The starting design is a 76-residue minibinder that sets two strands and two helices against a largely helical patch on the AP complex subunit sigma from Agaricomycetes.

Target: MIHAVLIFNTSGVARLTKFYTPLHQSSQTLVQKIFSLIHSRPAGLCNFLDAPELEAFLGPKDEVGERWQVVYRNYATLYFVFIVDGAESELGILDLIQVLVECLDRAFENVCELDLVFHFDEVHHILAEIIQGGLVLETNVEEIDASGM

Starting design: SSDMDLRDVIPFEEDGRYYVKFTPEPGDVGDFPAGKWDANGNLVVPLSEVRQNPRYRRLALDFFEEEARRQRAARQ

Here is the predicted structure of the unmutated complex.
Amino acid sequence: MIHAVLIFNTSGVARLTKFYTPLHQSSQTLVQKIFSLIHSRPAGLCNFLDAPELEAFLGPKDEVGERWQVVYRNYATLYFVFIVDGAESELGILDLIQVLVECLDRAFENVCELDLVFHFDEVHHILAEIIQGGLVLETNVEEIDASGM
Amino acid sequence: SSDMDLRDVIPFEEDGRYYVKFTPEPGDVGDFPAGKWDANGNLVVPLSEVRQNPRYRRLALDFFEEEARRQRAARQ
């Protein structure tokens, strides 16, 4: 299951937050925690990590091998971040981030922070075509574009 | 230049409606009839108004242009 989608800038300022699971603390505190985890990583590491620190926000993982994971990509001045559990493939989520960014790029011609403000409703609409209730609905960019028309 | 200096511009959703919150820097602020001031001194404007009204559109544009300039300077 996907538990959250976050978009924030290179200074850790949130531009979009979508939660599919209730938080036990504020979303602003979560974004700052995620930013600190990503920002402290050495260059060249993979774009996913186990994040046991997220138990304070989302609750404990009870099963062995289940873990909170952060999967992310950086596109220009924006970080696109997914918080997932062990039922999701990290590589599958990296591909899903690419799908999301490609949909936004098609809609806004090279998405930037300004587009996330002026088209905030459309960004949420595109996200809802891809993910509903934390479950992936559609990954085909052409189908997502057709539905947004 | 914009009608007021801003610390942040944040979109949000409330009860199925979309808004933009403009957080001013300390100082004089202009009159903004399409918006409402919240308890924390932020100007809250419907997203549709921010798109349609050149004054609110310019306010957001100027902020993000200045943010981009500051980010480039900080990397040097």
């Amino acid at each position: 299951m996907i538990h959250a989608v976050l978009i924030f800038n290179t200074s850790g300022v949130a531009r979009l937050t979508k939660f599919y699971t209730p938080l036990h603390q504020s979303s602003q505190t979560l974004v700052q925690k995620i930013f600190s985890l990503i920002h402290s990583r050495p260059a060249g590491l993979c774009n996913f990590l186990d994040a046991p620190e997220l138990e304070a926000f989302l609750g404990p993982k009870d099963e062995v091998g289940e873990r909170w994971q952060v999967v992310y990509r950086n596109y220009a001045t924006l970080y696109f971040v997914f918080i997932v559990d062990g039922a999701e493939s990290e590589l599958g989520i990296l591909d899903l981030i690419q799908v999301l960014v490609e949909c936004l790029d098609r809609a806004f011609e090279n998405v930037c922070e300004l587009d996330l403000v002026f088209h905030f409703d459309e960004v949420h609409h595109i996200l809802a075509e891809i993910i509903q209730g934390g479950l992936v609905l559609e990954t085909n960019v052409e189908e997502i574009d057709a539905s947004g028309m | 230049s914009s009608d007021m200096d801003l610390r942040d511009v944040i979109p949000f959703e409330e009860d199925g409606r979309y808004y933009v919150k403009f957080t001013p820097e300390p100082g004089d602020v202009g009159d903004f009839p399409a918006g409402k001031w919240d308890a924390n001194g932020n100007l809250v404007v419907p997203l549709s108004e921010v798109r349609q009204n050149p004054r609110y559109r310019r306010l957001a544009l100027d902020f993000f242009e200045e943010e981009a300039r500051r980010q480039r300077a900080a990397r040097q």

Every structure and outcome here comes from computation, and no affinity is measured.

The binder's P11, V20 and F64 gather around target V117, while its L47, V50, R57, A60 and L61 surround target F118. Binder Y18 lies against target F120, D121 and H124. Salt bridges join binder D8 to target R15 and binder R51 to target D121, and binder V9 makes a backbone hydrogen bond to target R15.

## Variant 1: R51Q

With R to Q at position 51, in the first helix, predicted affinity moves upward. Glutamine keeps the hydrogen bond to the backbone of target F118, packs against that residue, and replaces the salt bridge to target D121 with a hydrogen bond. Binder L47 shifts from target F118 to F120, and binder A60 and L61 lose their F118 packing, so the gain has no single obvious source. This becomes the working design.

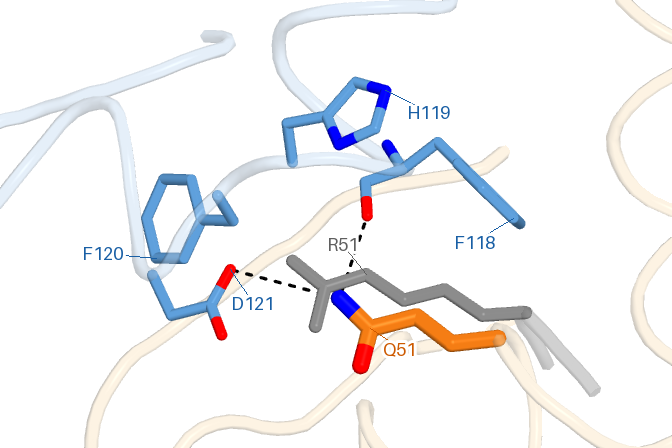
R51Q beside target F118 and D121, with the old side chain gray, the new one orange and target residues blue. These views use one predicted model apiece and draw its polar contacts as dashes; some don't hold up in repeat predictions, and the text doesn't count them.

## Variant 2: P11L

Swapping P to L at position 11, in the first strand, is predicted to impair binding severely. Proline rests on target V117 and F120, whereas the leucine variant finds no reliable placement, perhaps because the larger side chain does not fit. Proline stays.

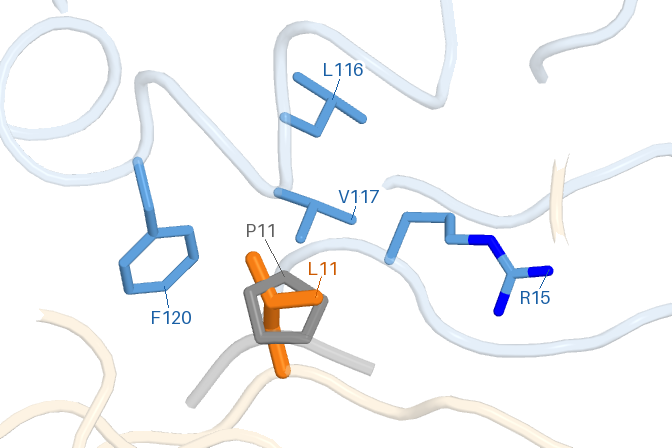
P11L with target V117 and F120.

## Variant 3: E67L

With E to L at position 67, modelled binding surpasses that of the working design. Glutamate makes no lasting target contact from this spot in the second helix, while leucine brushes target N9, R15 and E113. Removing a negative charge near E113 may matter more than these light touches. The swap is kept.

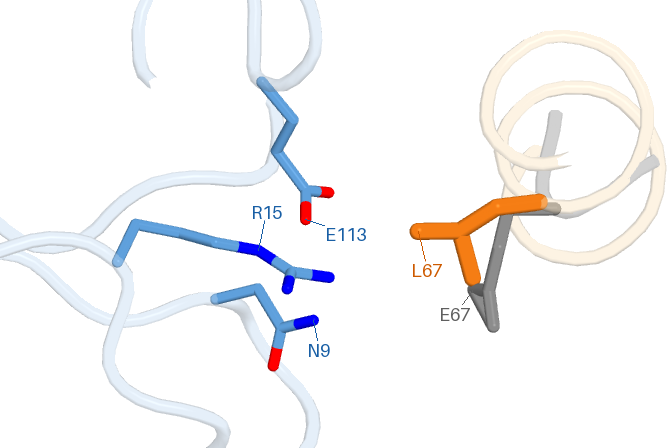
E67L with target N9, R15 and E113.

## Variant 4: V50G

Here V to G at position 50 sharply lowers predicted binding. Valine sits against target F118, and with glycine the complex has no dependable arrangement. Glycine removes the nonpolar side chain and may also loosen the first helix, so valine remains.

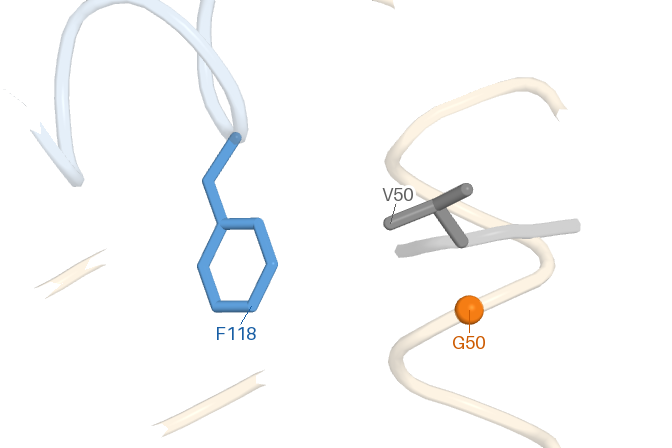
V50G laid onto the earlier design's pose, with target F118.

## Variant 5: F64Y

For F to Y at position 64, we'd expect much weaker binding than the working design's. Phenylalanine reaches from the second helix to target R15, E113, L114 and V117, but tyrosine holds only E113 and L114. Binder Q71 also loses its packing against target T77 and its hydrogen bond to E113. The added hydroxyl seems hard to accommodate, and the swap is dropped.

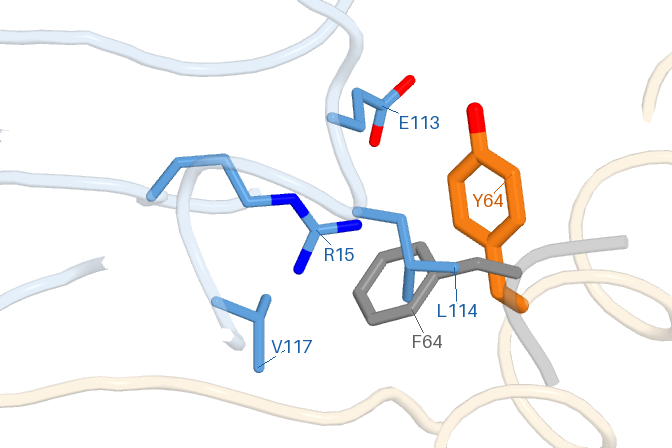
F64Y with target R15, E113, L114 and V117.

## Variant 6: D8W

D to W at position 8 sends computed binding far below the working design's. This first-strand residue gives up its salt bridge with target R15 and leans on target V13 instead. Binder V9 gains contact with target V117, but binder Q71 lets go of target T77 and E113, suggesting that the bulky ring shifts how the binder sits. Aspartate stays.

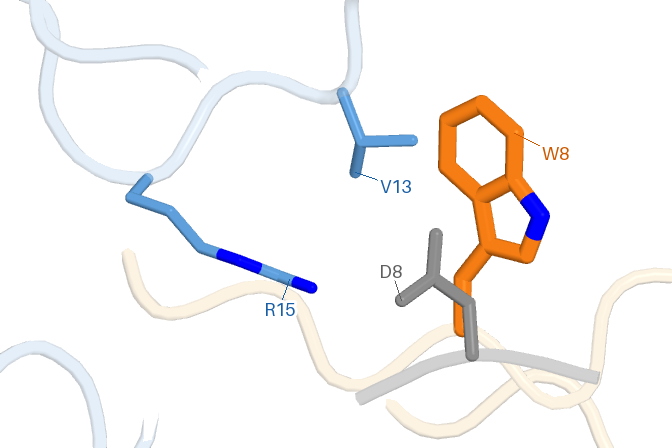
D8W with target V13 and R15.

## Variant 7: P11W and Q71S

With P to W at position 11 and Q to S at position 71, predicted affinity falls steeply. No convincing bound arrangement remains. Tryptophan may crowd target V117 and F120, and serine may be too short to reach target T77 and E113 from the second helix. Their effects cannot be separated, and neither swap is kept.

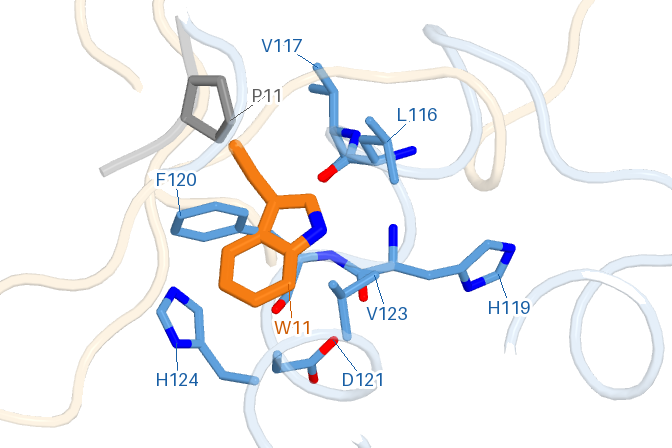
P11W laid onto the earlier design's pose, with target V117, F120 and H124.

## Variant 8: D8Q

D to Q at position 8 is predicted to make little difference to binding. Glutamine only grazes target V13 and R15, so the aspartate's salt bridge looks dispensable. That points to bulk, more than lost charge, as tryptophan's problem here. The working design is unchanged.

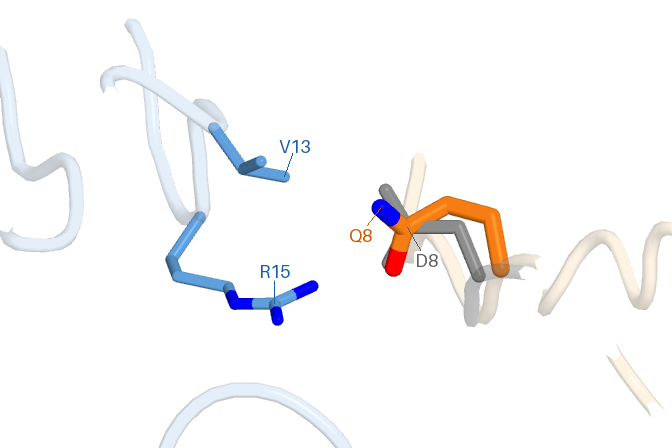
D8Q with target V13 and R15.

## Variant 9: V20A

With V to A at position 20, modelled binding trails that of the working design. Valine, in the second strand, presses against target V117, which alanine hardly reaches. The shorter side chain probably leaves a gap in the nonpolar packing. Valine is retained.

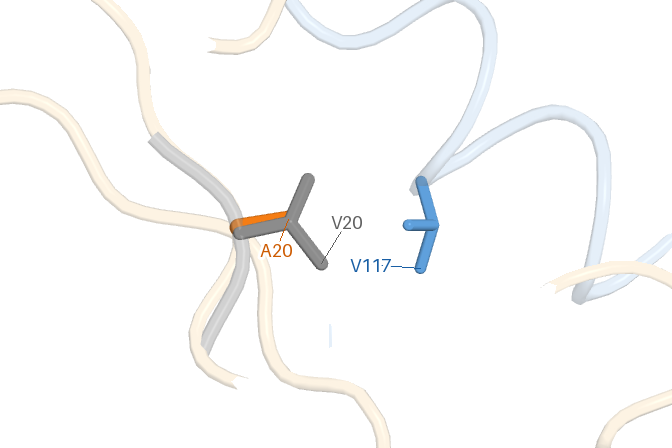
V20A with target V117.

## Variant 10: P11A

Here P to A at position 11 raises predicted binding. Both residues lie against target V117 and F120, so the contacts alone do not explain the gain. Alanine is still small, and it may suit a strand better than proline's constrained backbone does. It joins the working design.

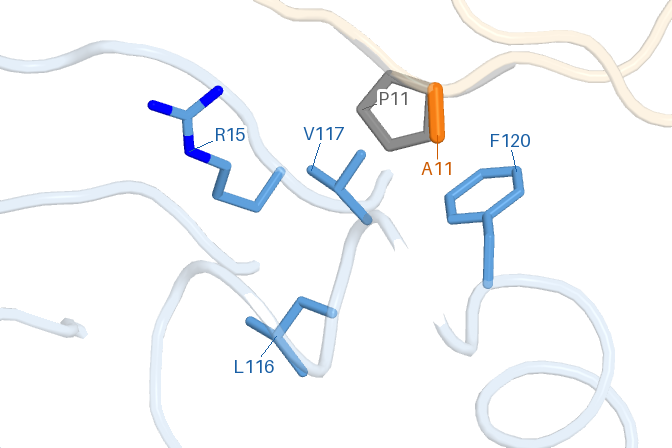
P11A with target V117 and F120.

## Variant 11: L47T

For L to T at position 47, we'd expect far weaker binding. Leucine, in the first helix, covers target F120 and D121, while threonine merely skims V117 and F118. Binder T47's neighbours at the interface also change: binder A60 gains packing on target F118, but binder D8 loses its salt bridge to target R15 and binder Q51 its hydrogen bond to target D121. A short, polar side chain appears to seat poorly here, and leucine stays.

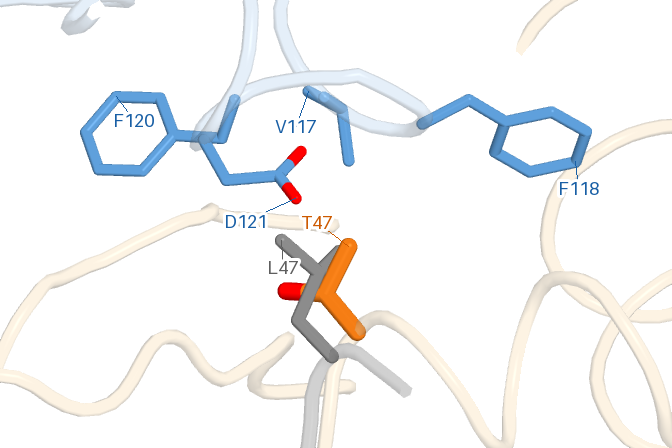
L47T with target V117, F118, F120 and D121.

## Variant 12: A11I

A to I at position 11 takes computed binding far below the working design's. Alanine tucks against target V117 and F120, but the isoleucine variant cannot be placed with confidence. Crowding is again the likely cause, and alanine remains.

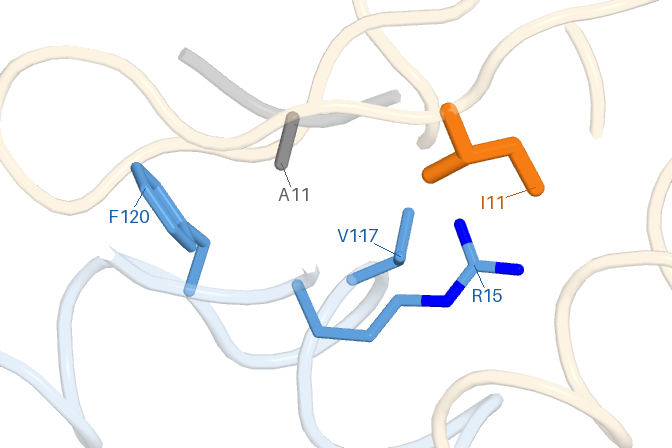
A11I laid onto the earlier design's pose, with target R15, V117 and F120.

## Variant 13: G35E and A60T

With G to E at position 35 and A to T at position 60, predicted affinity rises. Position 35 lies in a loop and has no persistent target contact either way. In the second helix, alanine 60 lightly touches target L114, and threonine extends that touch to V117 and F118. These faint contacts do not settle which swap helps. Both are carried forward.

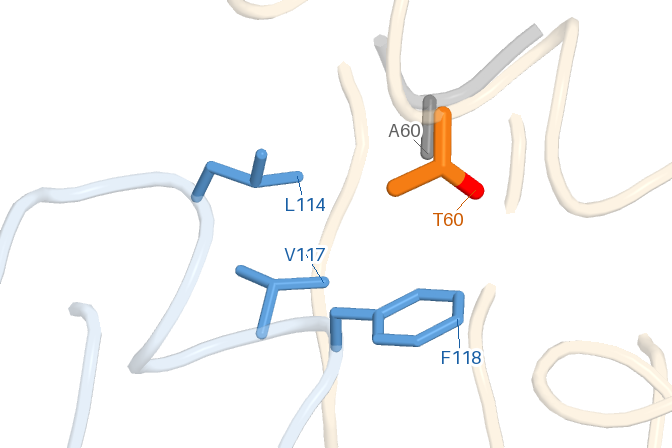
A60T with target L114, V117 and F118.

## Variant 14: Q51R

Q to R at position 51 is expected to leave binding about the same. Arginine restores the salt bridge to target D121 and keeps both the packing and the backbone hydrogen bond at target F118, which binder L47 also touches again. Glutamine's earlier advantage may therefore depend on the surrounding design. The working design keeps glutamine.

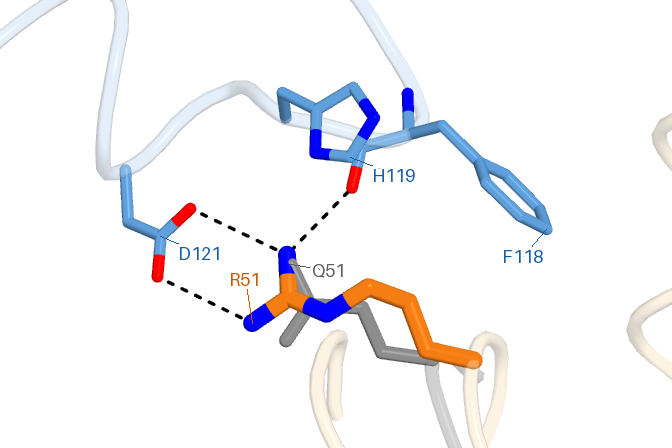
Q51R with target F118, H119 and D121.

## Variant 15: L47V

With L to V at position 47, modelled binding resembles that of the working design. Valine retains contact with target D121 but loses F120, while binder T60 settles against target F118. Valine and threonine are similar in shape, so threonine's cost probably comes from polarity more than size. Leucine is retained.

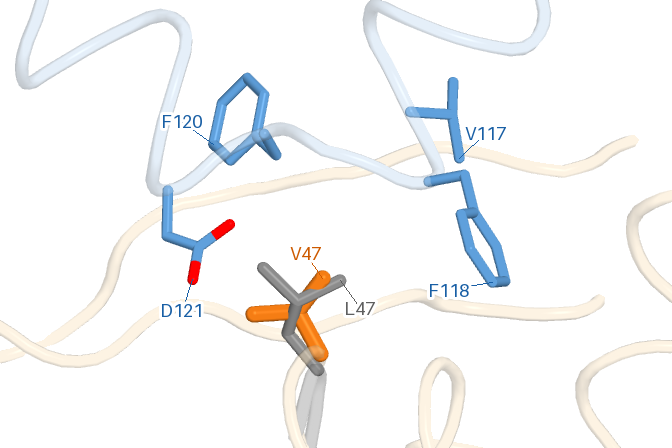
L47V with target F118, F120 and D121.

## Variant 16: A11L

Here A to L at position 11 greatly lowers predicted binding. Alanine's fit against target V117 and F120 gives way to a complex with no trustworthy arrangement. Leucine fares badly whether it replaces proline or alanine, consistent with a tight space. Alanine stays.

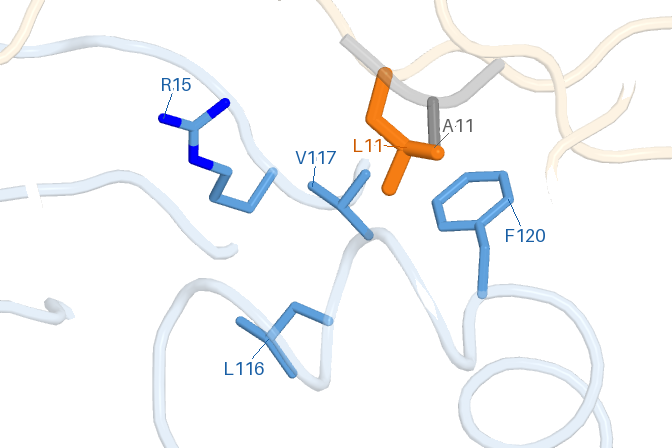
A11L with target V117 and F120.

## What this target wants

The best design overall carries R51Q, E67L, P11A, G35E and A60T. Its interface is confidently modelled, and its predicted binding is far stronger than the starting design's.

Final design: SSDMDLRDVIAFEEDGRYYVKFTPEPGDVGDFPAEKWDANGNLVVPLSEVQQNPRYRRLTLDFFEELARRQRAARQ

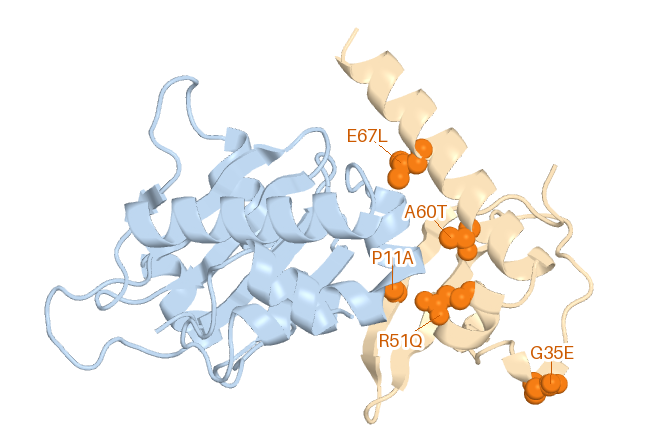
The final complex, with the target pale blue, the binder pale orange and side chains that differ from the start as orange spheres.

The predictions favor close nonpolar packing around target V117, F118 and F120. On the binder, that means phenylalanine at 64, valine at 20 and 50, leucine or valine at 47, and a small residue at 11, with alanine the best of those tried. Binder V9, Y18, R57, L61 and Q71 complete the interface, though none is varied alone.

Salt bridges appear less important: glutamine serves about as well as aspartate at binder position 8, and at least as well as arginine at 51. At 67, near target E113, leucine is favored over glutamate. The predictions argue against bulky residues at 11, tryptophan at 8, trimming 20 to alanine or 50 to glycine, and bringing a hydroxyl into 47 or 64.